Much of the surface of bacterial large ribosomal subunit protein bL17 is chemically mixed. The largely helical site considered here sets lysines and arginines beside acidic and nonpolar side chains, so an antibody Fv must accommodate both charges and grease within a small area. All structures and changes in binding described below are computational predictions, with no laboratory measurement behind them.

Target sequence: MRHKVKRKKLNMQRDHRKALLRNLATSIILFENVKTTSAKAKQVRPIVERLITKAKTKDTVTAIRQIERVVFDDKAGKKLIEVLKDRYKDRPGGYTRIIKLGHRAGDAAEMVQIQLV

Starting Fv: VH: EVQLQESGPSLVKPSQTLSLTCSVTGDLITQRRWSWIRKFPGNKLEYMGYINFFAITDYHPSLKSRISITRDTSKNQYYLQLNSVTTEDTATYYCARSRFEYWGQGTSVTVSS VL: DIVLTQSPATLSVTPGDSVSLSCRASQSVSHNLHWYQQKSHESPRLLIKYAGDLSSGIPSRFSGSGSGTDFTLSINSVETEDFGMYFCQQSLSDPWTFGGGTKLEIK

Backbone model:
Amino acid sequence: MRHKVKRKKLNMQRDHRKALLRNLATSIILFENVKTTSAKAKQVRPIVERLITKAKTKDTVTAIRQIERVVFDDKAGKKLIEVLKDRYKDRPGGYTRIIKLGHRAGDAAEMVQIQLV
Amino acid sequence: EVQLQESGPSLVKPSQTLSLTCSVTGDLITQRRWSWIRKFPGNKLEYMGYINFFAITDYHPSLKSRISITRDTSKNQYYLQLNSVTTEDTATYYCARSRFEYWGQGTSVTVSS
Amino acid sequence: DIVLTQSPATLSVTPGDSVSLSCRASQSVSHNLHWYQQKSHESPRLLIKYAGDLSSGIPSRFSGSGSGTDFTLSINSVETEDFGMYFCQQSLSDPWTFGGGTKLEIK
Repeated sequence: MRHKVKRKKLNMQRDHRKALLRNLATSIILFENVKTTSAKAKQVRPIVERLITKAKTKDTVTAIRQIERVVFDDKAGKKLIEVLKDRYKDRPGGYTRIIKLGHRAGDAAEMVQIQLV
Repeated sequence: EVQLQESGPSLVKPSQTLSLTCSVTGDLITQRRWSWIRKFPGNKLEYMGYINFFAITDYHPSLKSRISITRDTSKNQYYLQLNSVTTEDTATYYCARSRFEYWGQGTSVTVSS
Repeated sequence: DIVLTQSPATLSVTPGDSVSLSCRASQSVSHNLHWYQQKSHESPRLLIKYAGDLSSGIPSRFSGSGSGTDFTLSINSVETEDFGMYFCQQSLSDPWTFGGGTKLEIK
């Protein structure tokens, strides 16, 4: 095991990506419509869907505790429980939609809008 | 701008009840989790418990039998009540929002005869 | 209760040095580990949330890493305003607990 510096840099990159996805999930819950790259939208989509499922299927105390492990913002957690749980109570899944917006100049990354349905 | 301010007595006698108030400005107490944390002499921090936006409370197990956290939404305040205090409850008491991103200035409480 | 052990207890450094502070949990806390700074006569201040997420308004010289049981707070090029106490805190398991702290002091 010779490259502790290499492993430290990889761990920091993973930590930054986890923070990015947590912040993106929070934004989708709060603002319900967020522009991002297709790659990030696909990664964050299951995170947002699971948060809504937790709000719908768990008792309030358990749901809050599990949501707080992922989402730092209390207002996003509160919205999940007070608004989104009831909005999607009769919908078994598919709480998000991805709309293609075309490609970004420069790196040609495909841009999308990810929305709550 | 969110601000939290603790208030209450600085001296309490053993076996009495410690009662503290946290006054909140710049935010609504119905929108967040609100906590009490204390710092003992010697710099040890102890999380005491919370009241959240649904008025659900949860307390440190060692304090459950004598702690109460309540709120008054019309005054935008929340409260700590700690019964049957001893000298071991001497500490600086802080109120804090959510995941402790905002803290009050702290209030020093001495439990002494 | 999950015990958080911070080391070293005291760290004496010269401004400009880079330092690392350790927090070890008695059992896994996943990424639910947070770092606070407390200067003399001040309230604690949140530095790092979820092991590695820099809190709003915190200088980029602060960083956090780790998961599970072993966590590190790093300060790149310590400034004179950085001296004080540093605490870790876990939020995975009830009751939430703090570490015993590391004092960062001027050499």

Binder residues are marked HC (heavy chain) or LC (light chain), and unprefixed residues belong to the target. Numbering is sequential along each chain and follows no antibody convention. Each design is built on and compared with the reference, the best design up to that point, which is initially the starting Fv.

## Design 1: HC F53H + LC N32T

The HC F53H + LC N32T variant is predicted to bind far worse than the reference, and neither mutation is kept. In the reference, HC F53 in CDR-H2 rests against I64 and K78, while LC N32 in CDR-L1 lies against R69. The variant yields no reliable bound structure, so its contacts cannot be described. Histidine is smaller and more polar than phenylalanine and may suit the I64 surface less well, but the threonine could also be responsible.

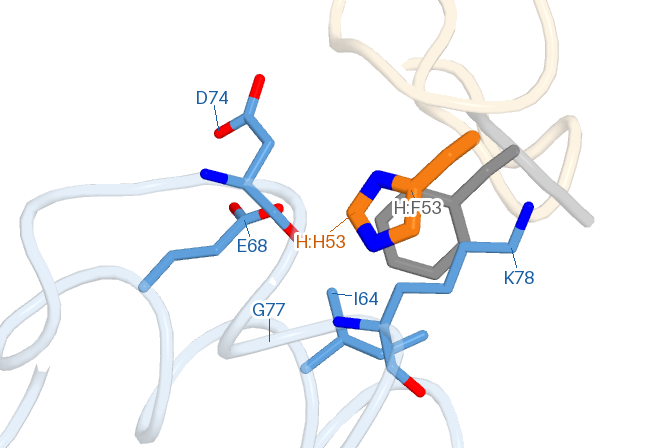
HC F53H is shown with I64, E68, D74, G77 and K78, with the old side chain gray, the new one orange and target residues blue. Each close-up shows one of several predicted models, with close polar atoms joined by dashes; only those that persist from model to model count as bonds in the text.

## Design 2: HC Y50F

Taken alone, HC Y50F is expected to bind about as tightly as the reference, and it is not adopted. This CDR-H2 tyrosine only grazes R65, and phenylalanine makes no persistent contact with the target. The hydroxyl group therefore appears to contribute little.

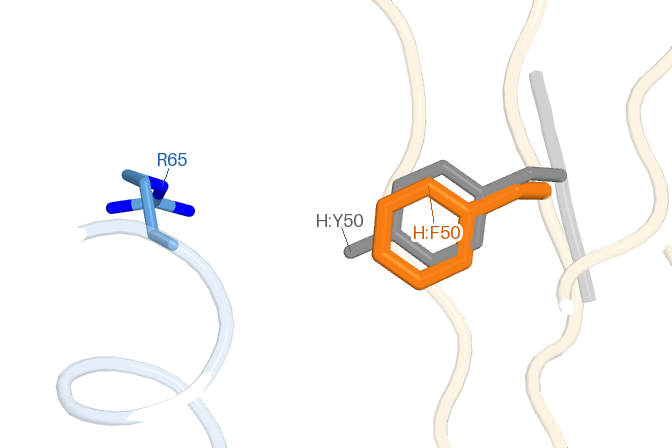
HC Y50F is shown near R65.

## Design 3: LC N32R

With LC N32R, the modelled Fv grips the target better, and this design becomes the reference. Where asparagine rests against R69, the longer arginine forms a hydrogen bond to the R69 backbone, although it also brings its positive charge close to R22.

The binding pose shifts as well. HC T30 gains a backbone hydrogen bond with K78, HC N52 gains a hydrogen bond to E68, and HC F53 reaches G77. Meanwhile, HC F54 leaves I81 and E82, and the salt bridge between HC D58 and R65 is lost. The benefit may come from this repositioning as much as from the arginine's own contact.

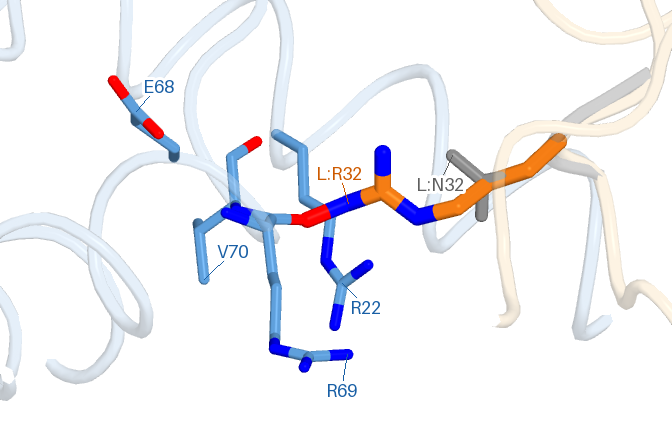
LC N32R is shown with R22, E68, R69 and V70, with the old binder superimposed on the new pose.

## Design 4: LC R32D + LC Y50A

The predicted binding of LC R32D + LC Y50A is equivalent to that of the reference, which is retained. Aspartate replaces the like-charge approach to R22 with a salt bridge but gives up the hydrogen bond to the R69 backbone. In CDR-L2, alanine removes the ring that lies against F72. Elsewhere, HC N52 loses E68, HC I56 loses I64 and LC H31 loses A19. Better charge pairing may offset these losses, although the two mutations cannot be assessed separately.

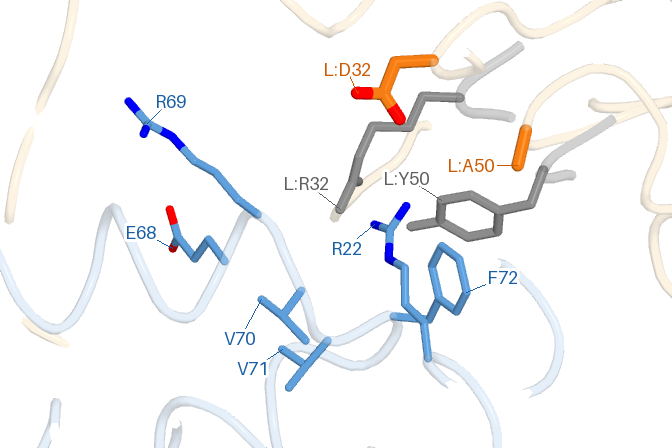
LC R32D + LC Y50A is shown with R22, E68, R69, V70, V71 and F72.

## Design 5: HC R33L + HC S98G

HC R33L + HC S98G is expected to bind far less tightly than the reference and is discarded. In the reference, HC R33 in CDR-H1 forms a salt bridge with E68 and a backbone hydrogen bond with D74, while HC S98 in CDR-H3 also hydrogen-bonds to D74. No dependable pose is obtained for the variant. Leucine cannot pair with a carboxylate and glycine has no hydroxyl, so the loss plausibly reflects poorer recognition of this acidic patch. This comparison does not show which mutation matters more.

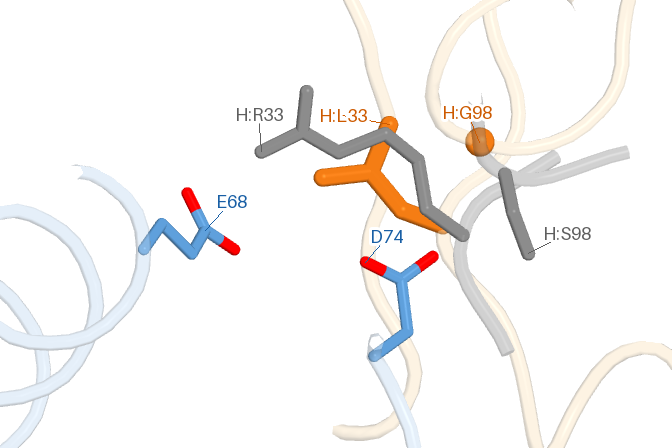
HC R33L + HC S98G is shown with E68 and D74.

## Design 6: HC R33Y + LC L92W

With HC R33Y + LC L92W, the computed grip on the target is far weaker, and the reference stands. Tyrosine can donate a hydrogen bond but lacks the charge that pairs HC R33 with E68. LC L92 in CDR-L3 has no regular target contact in the reference, and tryptophan adds considerable bulk there. Again, the complex cannot be modelled with confidence. Replacement of HC R33 is common to this design and design 5, suggesting that the arginine matters, though neither isolates it.

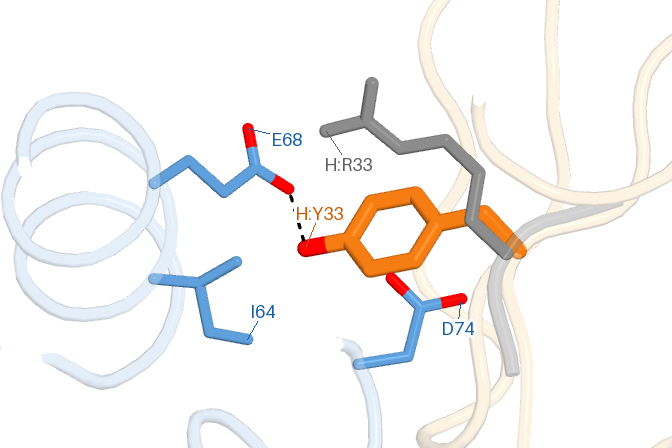
HC R33Y is shown with I64, E68 and D74.

## Design 7: LC H31F + LC D53M

The LC H31F + LC D53M variant is predicted to bind far better and becomes the reference. In CDR-L1, histidine touches only A19, whereas phenylalanine lies against D15, K18, A19, R22 and F72. In CDR-L2, the aspartate has no lasting contact in the preceding reference, whereas methionine reaches A19, N23 and F72.

Both new side chains thus converge on A19 and F72. They probably bury a nonpolar surface that also includes the aliphatic portions of neighboring charged residues. The gain belongs to the pair, since neither mutation is introduced alone.

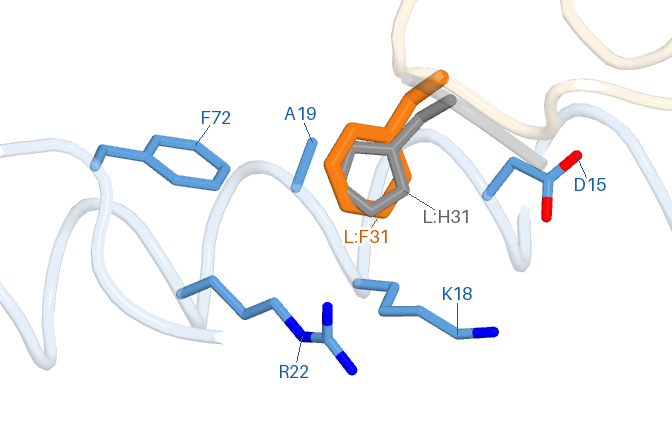
LC H31F is shown with D15, K18, A19, R22 and F72.

## Design 8: LC F31R

On its own, LC F31R is expected to bind far less tightly than the reference, so phenylalanine stays. Arginine keeps contact with D15 and A19 and adds H16, but loses K18, R22 and F72 and forms no salt bridge with D15. LC M53 also loses A19, and both LC S30 and LC S67 lose contacts with D15. Together with design 7, this suggests that the position prefers a nonpolar ring to a polar or cationic group, even with an acidic residue nearby.

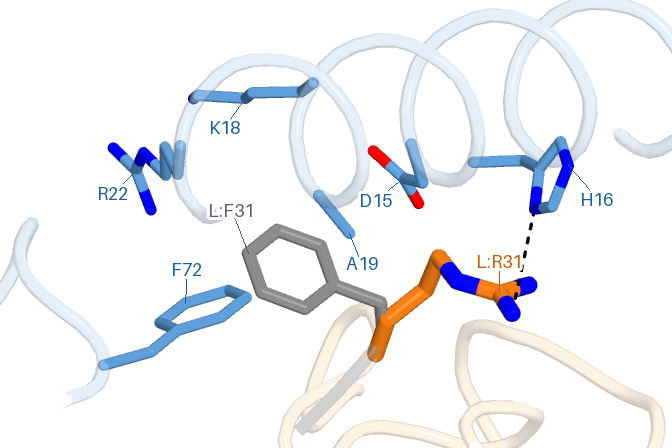
LC F31R is shown with D15, H16, K18, A19, R22 and F72.

## Design 9: HC T57E

With HC T57E, the modelled Fv holds the target about as well as before, and the mutation is not kept. Threonine and glutamate at this CDR-H2 position both make only marginal contact with R65, and no salt bridge develops. HC R99 gains a hydrogen bond to the E68 backbone without a discernible benefit. An opposite charge at the edge of the interface seems to offer little when it does not engage its partner.

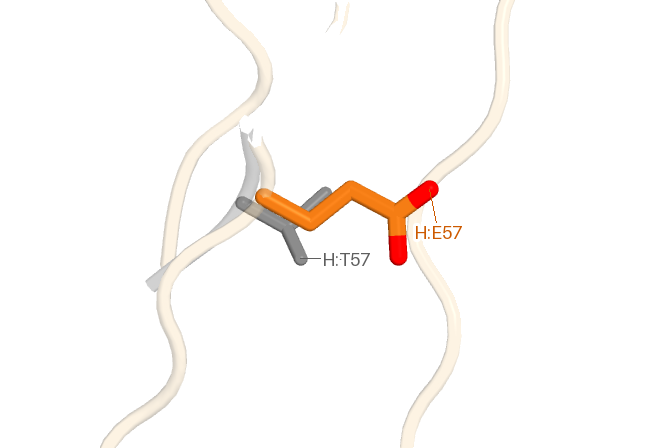
HC T57E is shown, with no target residue close enough to be drawn.

## Design 10: LC G52F

The predicted binding of LC G52F is better than that of the reference, which it replaces. Glycine at this CDR-L2 position makes no sustained contact, while phenylalanine covers H16, A19 and L20. The adjacent LC M53 now also reaches L20, although LC S30 loses its hydrogen bond to D15. The ring appears to extend the nonpolar contact around A19 along the helix, which would outweigh the lost polar interaction.

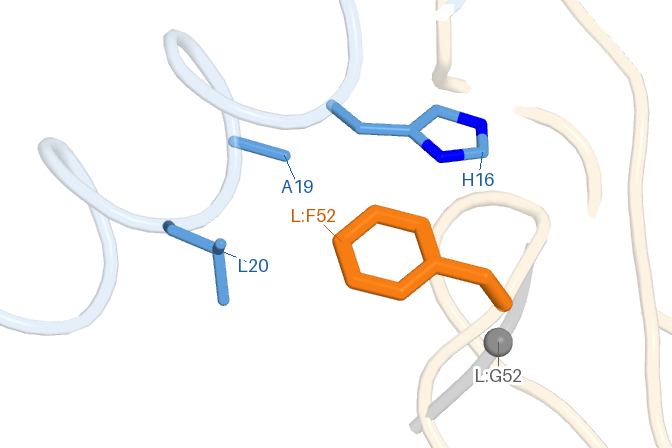
LC G52F is shown with H16, A19 and L20.

## Design 11: HC S98G

Taken alone, HC S98G is expected to bind about as tightly as the reference and is not carried forward. The serine's hydrogen bond to D74 disappears, leaving glycine only glancing contact. That bond seems dispensable, perhaps because HC R33 and HC R99 also engage D74. The result points toward HC R33L as the main liability in design 5, although that design has an earlier background.

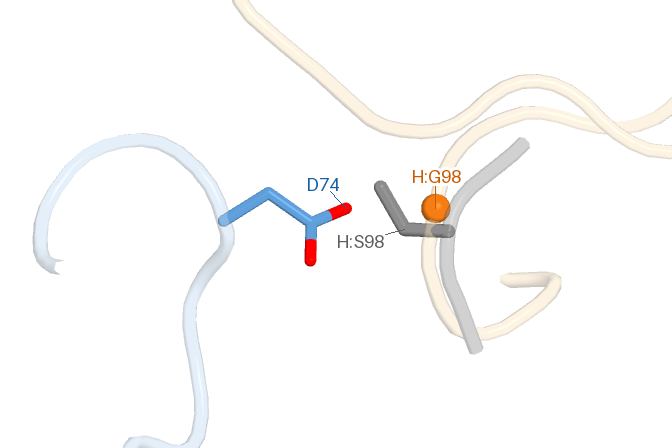
HC S98G is shown with D74.

## Design 12: HC R32Y

With HC R32Y, the computed grip is about the same, and the reference is unchanged. This CDR-H1 arginine forms a salt bridge with D73 and lies against D74 and K75, close to the positive charge of the latter. Tyrosine retains only the contact with K75. Removing an attraction and a repulsion together may leave little net effect.

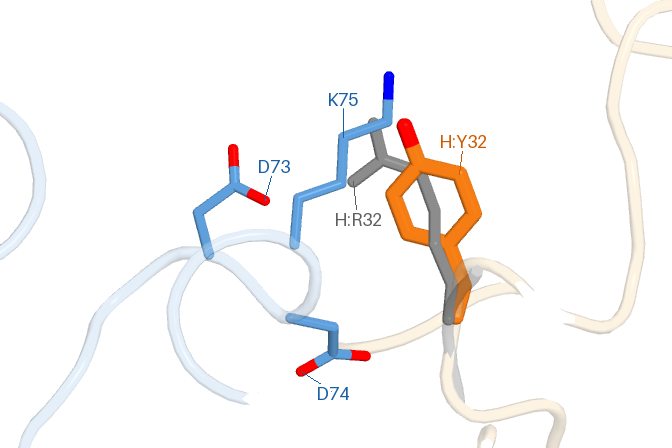
HC R32Y is shown with D73, D74 and K75.

## Design 13: HC F53D

The HC F53D variant is predicted to bind worse than the reference and is set aside. The phenylalanine's packing against I64, G77 and K78 is lost, and aspartate places a negative charge near E68. HC F54 moves from T60 toward K78, I81 and E82, while LC M53 loses F72. Both the missing ring and charge repulsion could contribute, and the new HC F54 contacts apparently do not compensate.

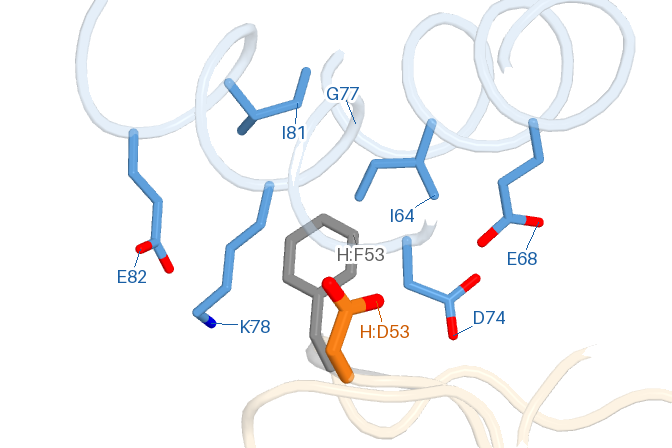
HC F53D is shown with I64, E68, D74, G77, K78, I81 and E82.

## Design 14: HC Q31D

By itself, HC Q31D is expected to match the reference in binding, and it is not adopted. Glutamine in CDR-H1 rests against K75 and K78. Aspartate stays against K75 and forms salt bridges with both lysines. The contacts alone do not explain the absence of a gain, though the cost of desolvating charged groups can cancel the benefit of pairing them.

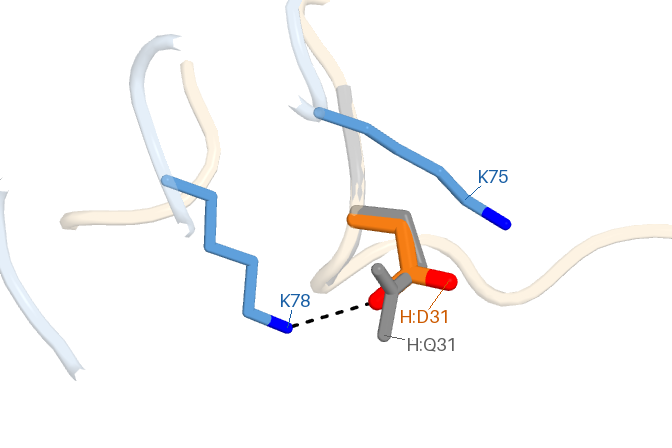
HC Q31D is shown with K75 and K78.

## Design 15: HC F54L

With HC F54L, the modelled grip is essentially unchanged, so the reference remains. Leucine at this CDR-H2 position preserves the contact with I64 but not with T60. HC F53 gains E82, while HC N52 loses its hydrogen bond to E68 and HC I56 leaves I64. A smaller nonpolar side chain appears sufficient here.

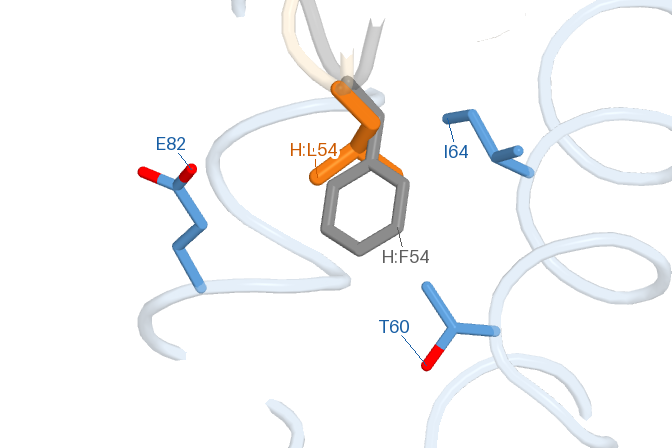
HC F54L is shown with T60, I64 and E82.

## Design 16: HC F53K

The predicted binding of HC F53K is far worse than that of the reference, and the mutation is dropped. Lysine forms a salt bridge with E68 and still touches K78, but abandons I64 and G77. HC N52 loses E68, HC I56 loses V61, and HC F54 exchanges T60 for I81. Since both charges fare poorly at HC position 53, loss of nonpolar packing is the likeliest shared cause. The histidine in design 1 is consistent with this reading.

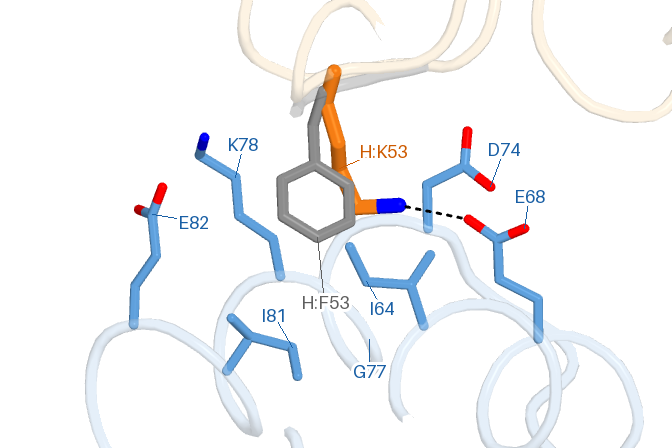
HC F53K is shown with I64, E68, D74, G77, K78, I81 and E82.

## Final design and requirements of the site

Design 10 is the best overall, carrying LC H31F + LC N32R + LC G52F + LC D53M with an unchanged heavy chain. Its interface is modelled with confidence, and it is predicted to bind far better than the starting Fv.

Final Fv: VH: EVQLQESGPSLVKPSQTLSLTCSVTGDLITQRRWSWIRKFPGNKLEYMGYINFFAITDYHPSLKSRISITRDTSKNQYYLQLNSVTTEDTATYYCARSRFEYWGQGTSVTVSS VL: DIVLTQSPATLSVTPGDSVSLSCRASQSVSFRLHWYQQKSHESPRLLIKYAFMLSSGIPSRFSGSGSGTDFTLSINSVETEDFGMYFCQQSLSDPWTFGGGTKLEIK

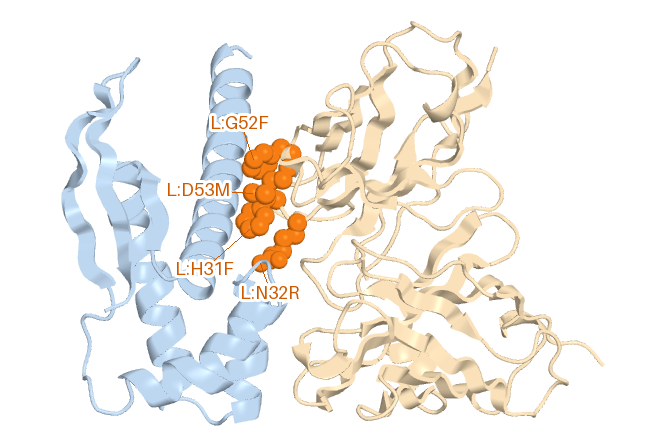
The final complex is shown with the target pale blue, the binder pale orange and side chains that differ from the start as orange spheres.

The predictions favor nonpolar coverage of two regions. Around A19, L20 and F72, they favor aromatic rings at LC 31 and LC 52, accompanied by methionine at LC 53. Around I64, G77 and K78, they favor phenylalanine at HC 53, while either phenylalanine or leucine serves at HC 54.

Among polar contacts, the models support keeping HC R33 paired with E68, although the evidence comes from double mutants. HC R99, which binds D74 and the backbone of E68 and V71, is never varied. Arginine is preferred to asparagine at LC 32, where it reaches the R69 backbone, and aspartate is tolerated there in combination with LC Y50A. The substitutions examined at HC 31, 32, 50, 57 and 98 make little difference.

Above all, the predictions argue against replacing the ring at LC 31 or HC 53 with a charged side chain. Despite the many charges on this target, added salt bridges bring no net predicted gain in these designs, and well-placed nonpolar packing is the more consistent route to tighter computed binding.